Side-chain substitutions in a minibinder against the transcription factor Pcc1

The binder covered a surface of Pcc1, a transcription factor from Harpellales, formed by an N-terminal strand, the loop after it and a long C-terminal helix. The first strand of the 90-residue binder paired with the target strand, and its second helix lay against the target helix. All structures described here, and all gains, losses and neutral effects, were computational estimates rather than measurements.

Target sequence: MVSNQQIIVRIPFKENQFAKIAKNSLDADREPNSDKINRILQVENEILVATFTCESTKMLRTAVNAFFDMALVLSETFEAFG

Starting binder: QKYKLSIEFVSDKFDELIFEYDIESGEFKLYVAEDGKEKEIRANSLEELEEEIKKLENSEEILQLLQWMYFAPKIGGTLKYVFPSARRLQ

Computed backbone of the complex, before any changes:
Amino acid sequence: MVSNQQIIVRIPFKENQFAKIAKNSLDADREPNSDKINRILQVENEILVATFTCESTKMLRTAVNAFFDMALVLSETFEAFG
Amino acid sequence: QKYKLSIEFVSDKFDELIFEYDIESGEFKLYVAEDGKEKEIRANSLEELEEEIKKLENSEEILQLLQWMYFAPKIGGTLKYVFPSARRLQ
């Protein structure tokens, strides 16, 4: 009953502005299974912090993979325009 | 850590399970704490890290998380070109 699993991902960006842009972009594309997976995005200075909580390891894995796919696109975008 | 991408795995299985990728050096680190035992693994490639993980008693569960570790150098490599102090290798 008790054990939700949690994944905490920390991704550093060049500066606070990039981390905020990343958070806003990811917030606009909300988690489709939000009633089963809790995803919290926070910015700490230049670091994007993503916290995922879910009872299901399989669902957690899927959500975190999707997050990384989008984070990669954002990092490539920042490389191109930053 | 400004140049470190990290993934922490929080569950009842481990006291601590933390993966780090150093964007500047390219070093991988895995910190595992279970039942009062602590181990730190350092590697310069994911292939090397995977081999070291396979030597752990609890390797099966840690290896299930390996796909997330594969994202670290992809994202880190891209971010390296954005940071002013990051070095281009070669």

Each design was built on, and compared with, the best one so far, called the working design. Substitutions always refer to the binder.

The first design was K4M/I23M. Strand residue K4 had grazed target R10 and P12, and loop residue I23 had rested on P12. The pair seemed to leave predicted affinity intact and was not retained. Both methionines reproduced the old contacts, suggesting that another nonpolar chain could cover the proline ring.

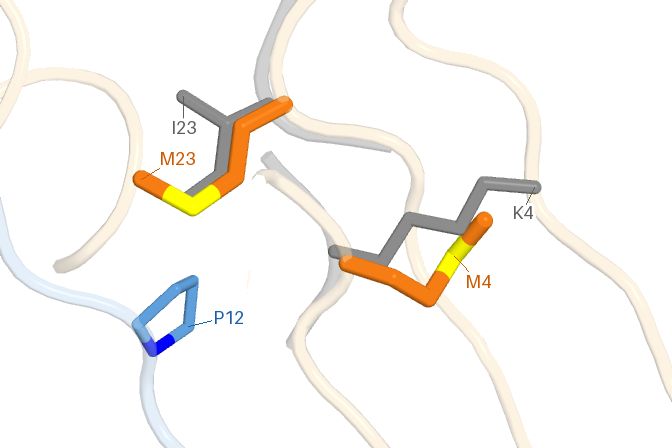
K4M/I23M near target P12, with old side chains in gray, new ones in orange and target residues in blue. In every panel, a dashed line is a polar contact in that particular model; some don't hold up in repeat predictions, and the text doesn't count them.

D12L/P84E altered two loops, where D12 had hydrogen-bonded to target S3 and P84 had touched target K14. Predicted recognition of the target was poorer than in the working design. Leucine cannot form a side-chain hydrogen bond and only brushed target V2 and S3, while E84 found no steady partner. Either loss could have been responsible.

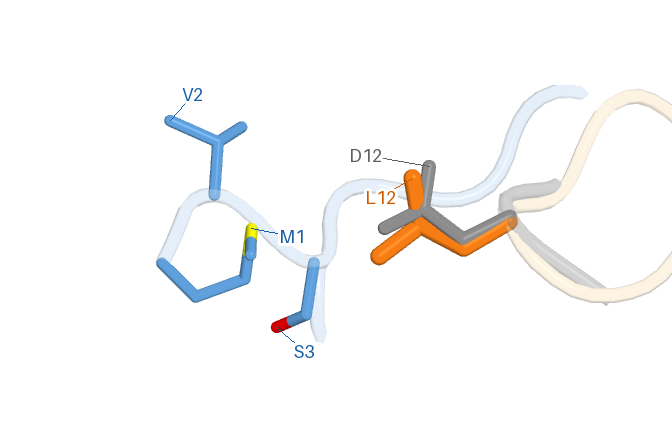
D12L beside target M1, V2 and S3.

S11G/D12L paired the same leucine with a change at S11, which had lightly touched target Q5. If tested, it was expected to fall far behind the working design. L12 now lay against target Q5, but binder V82 lost target K14 and binder F83 lost P12. Glycine may have loosened the end of the pairing strand.

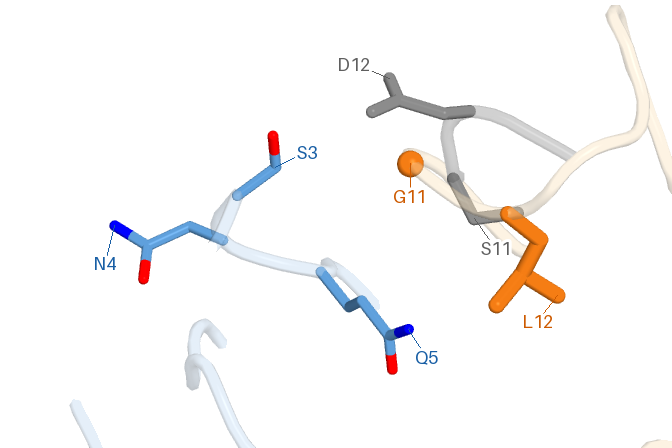
S11G/D12L with target S3, N4 and Q5.

In E8D/L79A, strand residue E8 had shared backbone hydrogen bonds and side-chain contact with target I8, and helix residue L79 had met target F13 and S75. Introducing the pair lowered predicted binding sharply. The pairing with I8 disappeared, and A79 only grazed target P12. Aspartate suits strands poorly and alanine fills little of a leucine's space, so both plausibly contributed.

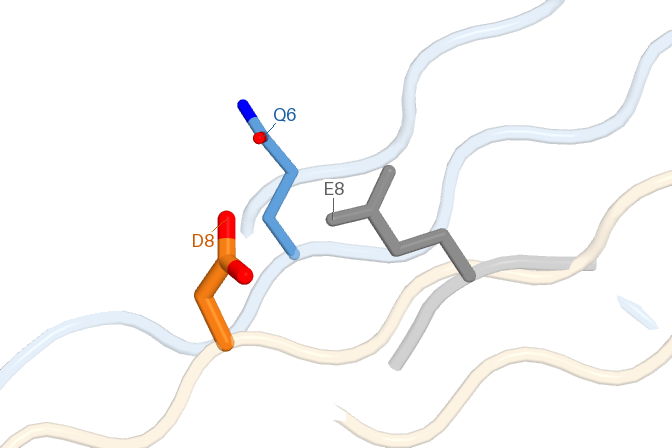
E8D near target Q6, with the old binder laid onto the new pose.

I7V/I23W shortened strand residue I7, which had reached target F68, and enlarged the residue covering target P12. This seemed to diminish predicted affinity. W23 kept P12, but V7 met target V9 instead of F68, and binder W68 lost target I7 and R61. A shorter side chain may have unsettled the nonpolar core, although the tryptophan could share the blame.

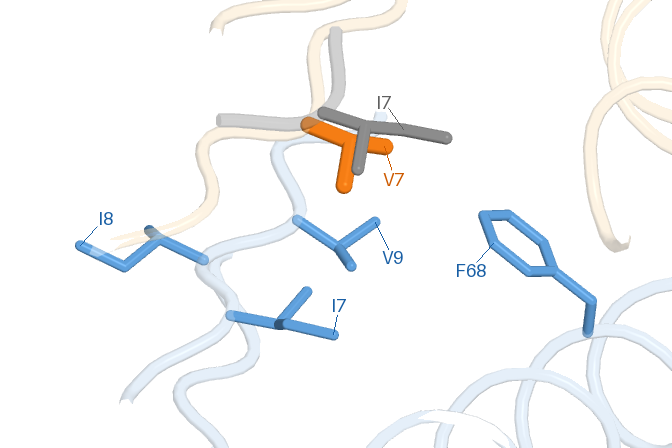
I7V among target I7, I8, V9 and F68.

Q64G/V82I changed helix residue Q64, which had skimmed target R61, and loop residue V82, which had touched target K14 and E79. Modelled recognition was about equal to that of the working design, which was kept. Glycine made no steady contact, and I82 exchanged target K14 for F78, apparently at little net cost.

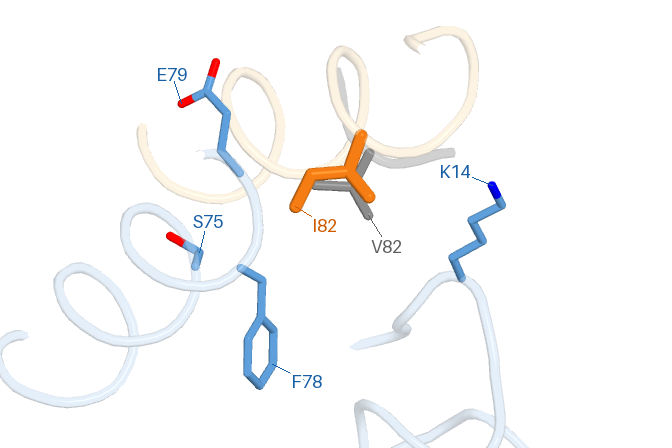
V82I with target K14, S75, F78 and E79.

I7Y/E8Q replaced adjacent strand residues that had engaged target F68 and I8, respectively. It was predicted to come out far behind the working design. No reliable pose emerged, so contacts could not explain the result. Tyrosine may have been too bulky for the space beside target F68, but its effect was not isolated.

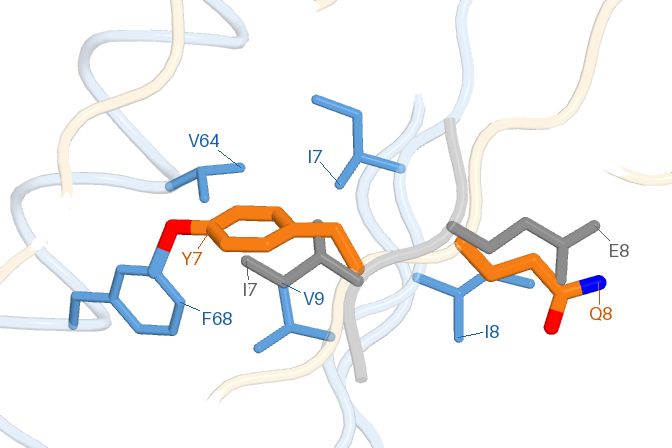
I7Y/E8Q with target I7, I8, V9, V64 and F68.

F71W/V82F enlarged helix residue F71, which had lain on target F68 and D69, and V82, next to target K14 and E79. Introducing both left computed binding intact, and neither was kept. W71 added target L72 and a hydrogen bond to N65, while F82 reached target F18, F78 and G82. Both sites seemed to have room for larger rings without rewarding them.

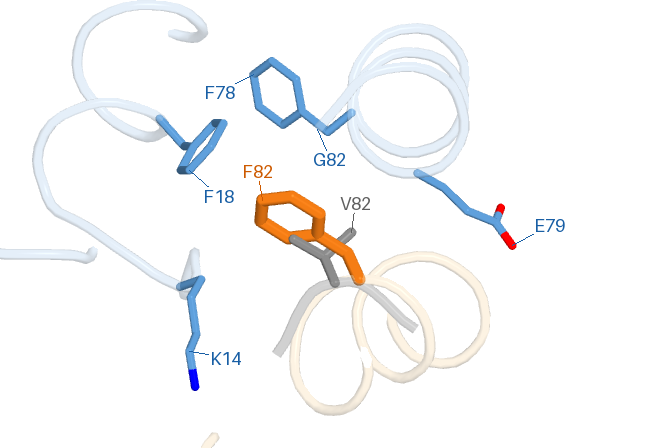
V82F with target K14, F18, F78, E79 and G82.

I7L/F9Y varied the strand residues that had contacted target F68 and target I7, respectively. Predicted affinity seemed unchanged, and the working design stood. L7 held target F68 and added I7 and V9, while Y9 hydrogen-bonded to target Q5. Preserving the size and nonpolar character of the contacting groups probably preserved the fit.

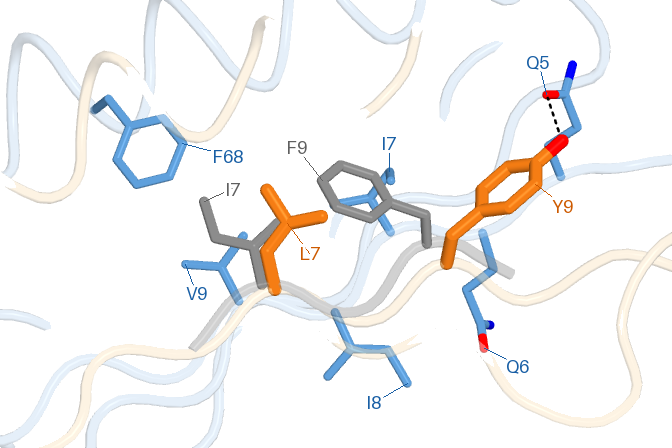
I7L/F9Y with target Q5 to V9 and F68.

In I23K/T78H, I23 had covered target P12, and helix residue T78 had sat against target S75, E76 and E79. Predicted recognition was much poorer than in the working design. K23 left the proline, and H78 retained only target S75. A charged chain probably made a poor cover for P12, and histidine may have fitted badly where compact threonine had been.

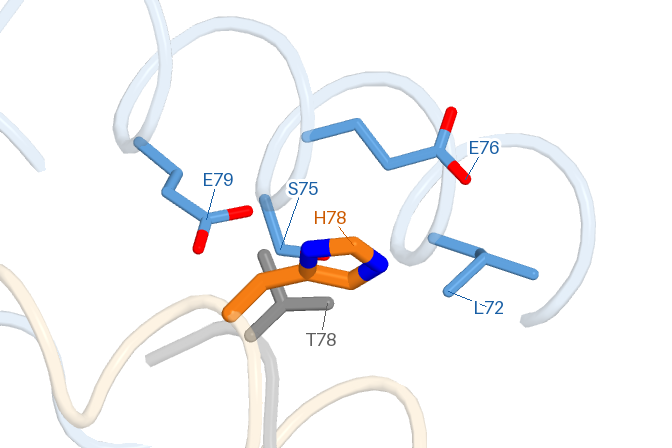
T78H facing target L72, S75, E76 and E79.

Y81R/F83R replaced an aromatic residue at the helix end that had touched target E79, and one in the following loop that had spanned target P12, F13 and K14. The variant was expected to come out ahead, and it became the working design. R81 formed a salt bridge with target E79, whereas R83 made only glancing contacts. Binder K80 and V82 gained backbone hydrogen bonds to target K14. Charge pairing and a resettled loop may together have outweighed the lost phenylalanine contacts.

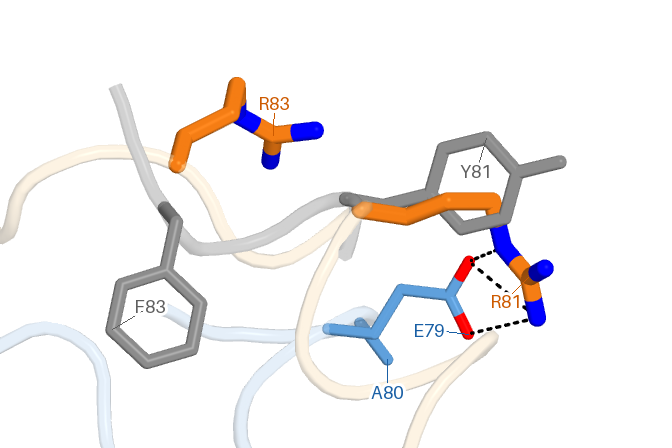
Y81R/F83R near target E79 and A80, with the old binder laid onto the new pose.

I7L/K13A revisited the neighbour of target F68 and changed loop residue K13, which had no steady target contact. Introducing the pair lowered predicted binding. L7 made the same contacts as in I7L/F9Y, but binder W68 lost its hydrogen bond to target N65 and binder V10 its side-chain contact with Q6. Because leucine had been tolerated earlier, K13A or the altered background may have mattered, though the contacts left this unresolved.

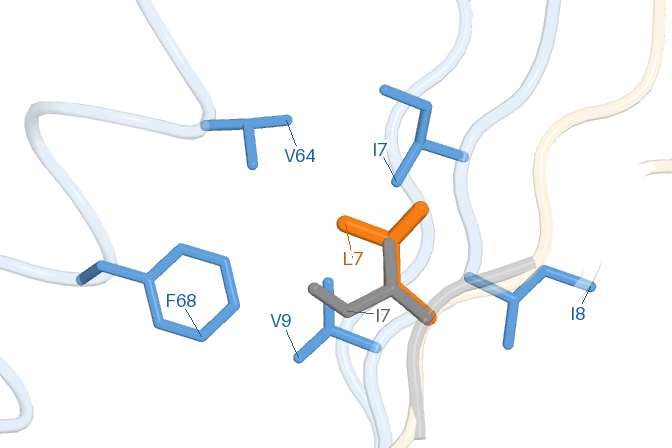
I7L with target I7, I8, V9, V64 and F68.

In V10I/W68L, V10 had paired with target Q6, and helix residue W68 had touched target I7, R61, V64 and F68 and hydrogen-bonded to N65. The substitutions seemed to enhance predicted affinity, and both were carried forward. I10 kept the pairing and added target I8, while L68 touched only target R61, V64 and N65. Binder F9 now reached target T57, and binder Q64 hydrogen-bonded to R61. The smaller leucine may have let its neighbours settle closer, but the credit could not be divided.

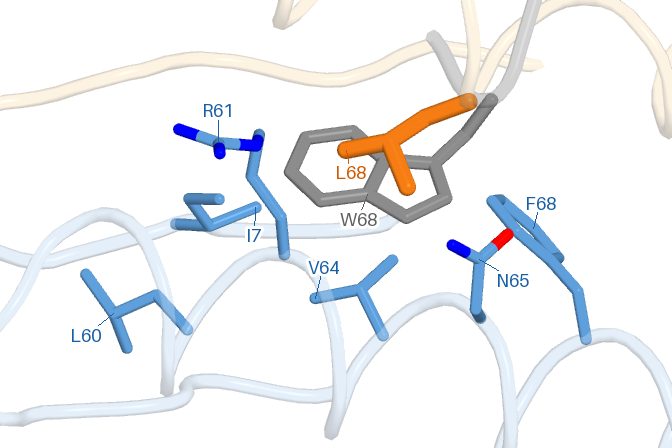
W68L among target I7, L60, R61, V64, N65 and F68.

K74R/R87E changed helix residue K74, which had leaned on target L72, and R87, which had no steady partner. Computed recognition matched that of the working design, which was kept. R74 still met target L72, probably through its aliphatic stem as lysine had, and E87 remained unengaged.

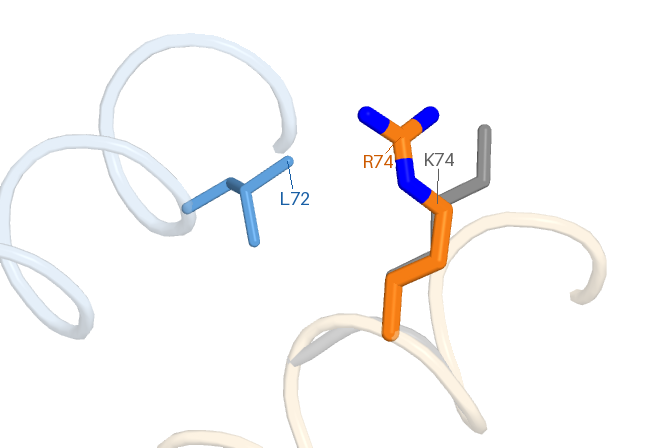
K74R beside target L72.

In Q64N/S85M, Q64 had hydrogen-bonded to target R61, and loop residue S85 had made a backbone hydrogen bond to target E15. The variant was predicted to come out level and was set aside. N64 touched R61 without the hydrogen bond, while M85 kept its bond and added target Q17 and F18. These changes may have been minor or may have cancelled.

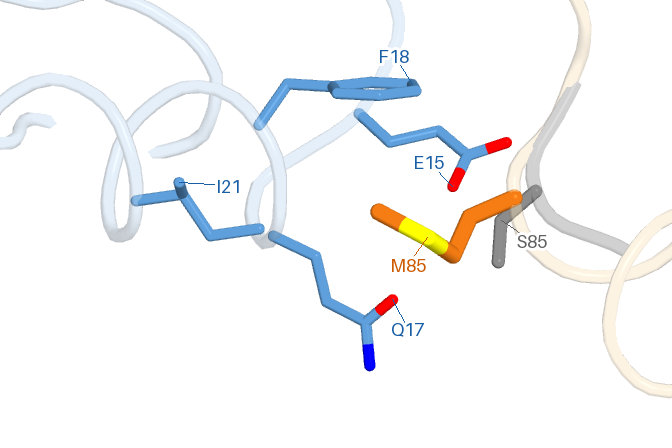
S85M with target E15, Q17, F18 and I21.

S6I/V82I altered S6, paired through its backbone with target R10, and V82, by then bonded to target K14 and touching F18, F78 and E79. Introducing them left predicted binding intact, so neither was adopted. I6 added side-chain contact with R10, and I82 reproduced the contacts of valine. The backbone bonds survived, which probably explained the tolerance.

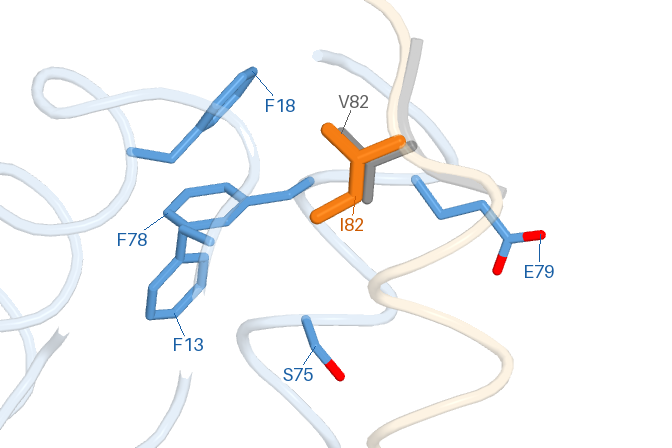
V82I with target F13, F18, S75, F78 and E79.

L5I/S6I combined the same change opposite target R10 with one at strand residue L5, which had contacted target F68. Modelled affinity again seemed intact, and the working design stayed. I6 behaved as before, while I5 left F68 and only brushed target R10 and P12. Other binder residues around that ring may have made the contact dispensable.

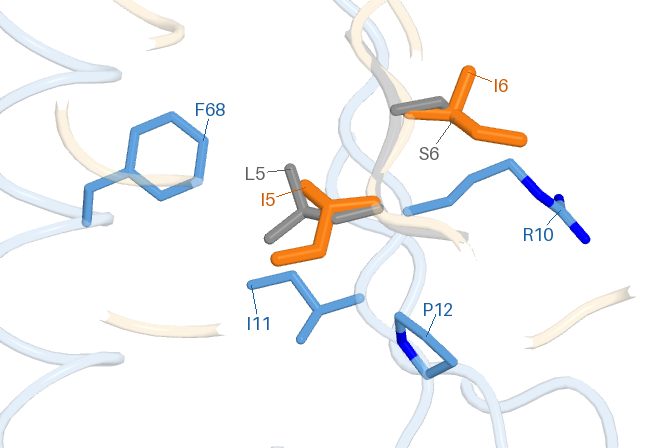
L5I/S6I with target R10, I11, P12 and F68.

In F9Y/L68F, F9 had touched target Q5, I7 and T57, and L68 had met target R61, V64 and N65. Predicted recognition equalled that of the working design, which was retained. Y9 traded target T57 for a hydrogen bond to Q5, and the new phenylalanine regained target I7 and F68. A ring thus seemed acceptable at binder position 68, although its wider reach brought no evident gain.

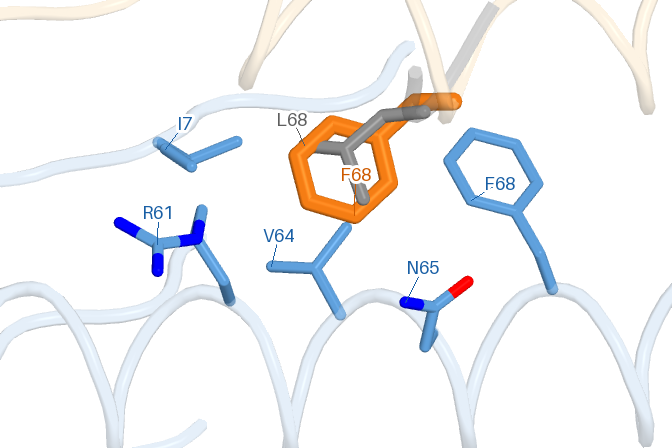
L68F with target I7, R61, V64, N65 and F68.

K4R/Q64F replaced K4, which had skimmed target R10 and P12, and Q64, the hydrogen-bond partner of target R61. It was expected to fall far behind the working design. The binder could not be placed with confidence, leaving no contacts to interpret. Since glycine and asparagine had been tolerated at position 64, crowding by the ring was plausible, but K4R could not be excluded.

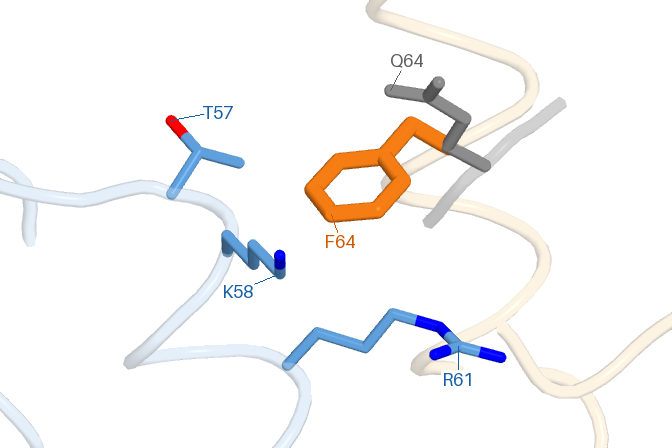
Q64F near target T57, K58 and R61.

The best design overall was V10I/W68L/Y81R/F83R, which had a confidently modelled interface and was predicted to bind better than the starting binder.

Final binder: QKYKLSIEFISDKFDELIFEYDIESGEFKLYVAEDGKEKEIRANSLEELEEEIKKLENSEEILQLLQLMYFAPKIGGTLKRVRPSARRLQ

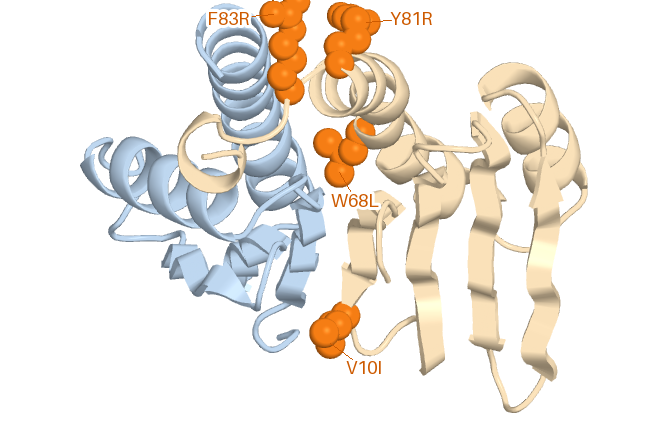
The whole final complex, with the target in pale blue, the binder in pale orange and side chains that differ from the start as orange spheres.

Taken together, the predictions favored a binder whose positions 6, 8 and 10 paired through the backbone with target R10, I8 and Q6. Beside this strand, they favored a mid-sized aliphatic residue at 7 against target F68, an aromatic at 9 against target I7, and isoleucine or methionine at 23 over target P12. Along the binder helix, they favored leucine or phenylalanine at 68, an aromatic at 71 and isoleucine at 75 over the stretch from target R61 to L72. Compact T78, nonpolar L79 and a positive charge at 81 opposite target E79 completed the helix, with the backbone at 80 and 82 bonding to target K14.

The predictions disfavored designs containing valine or tyrosine at 7, aspartate at 8, glycine at 11, leucine at 12, lysine or tryptophan at 23, phenylalanine at 64, histidine at 78 or alanine at 79, although each was examined only alongside another substitution. Added bulk at 71, 82 or 85 brought no predicted benefit. The target appeared to reward intact strand pairing, well-fitted nonpolar side chains and a complementary charge at the rim more than additional contact alone.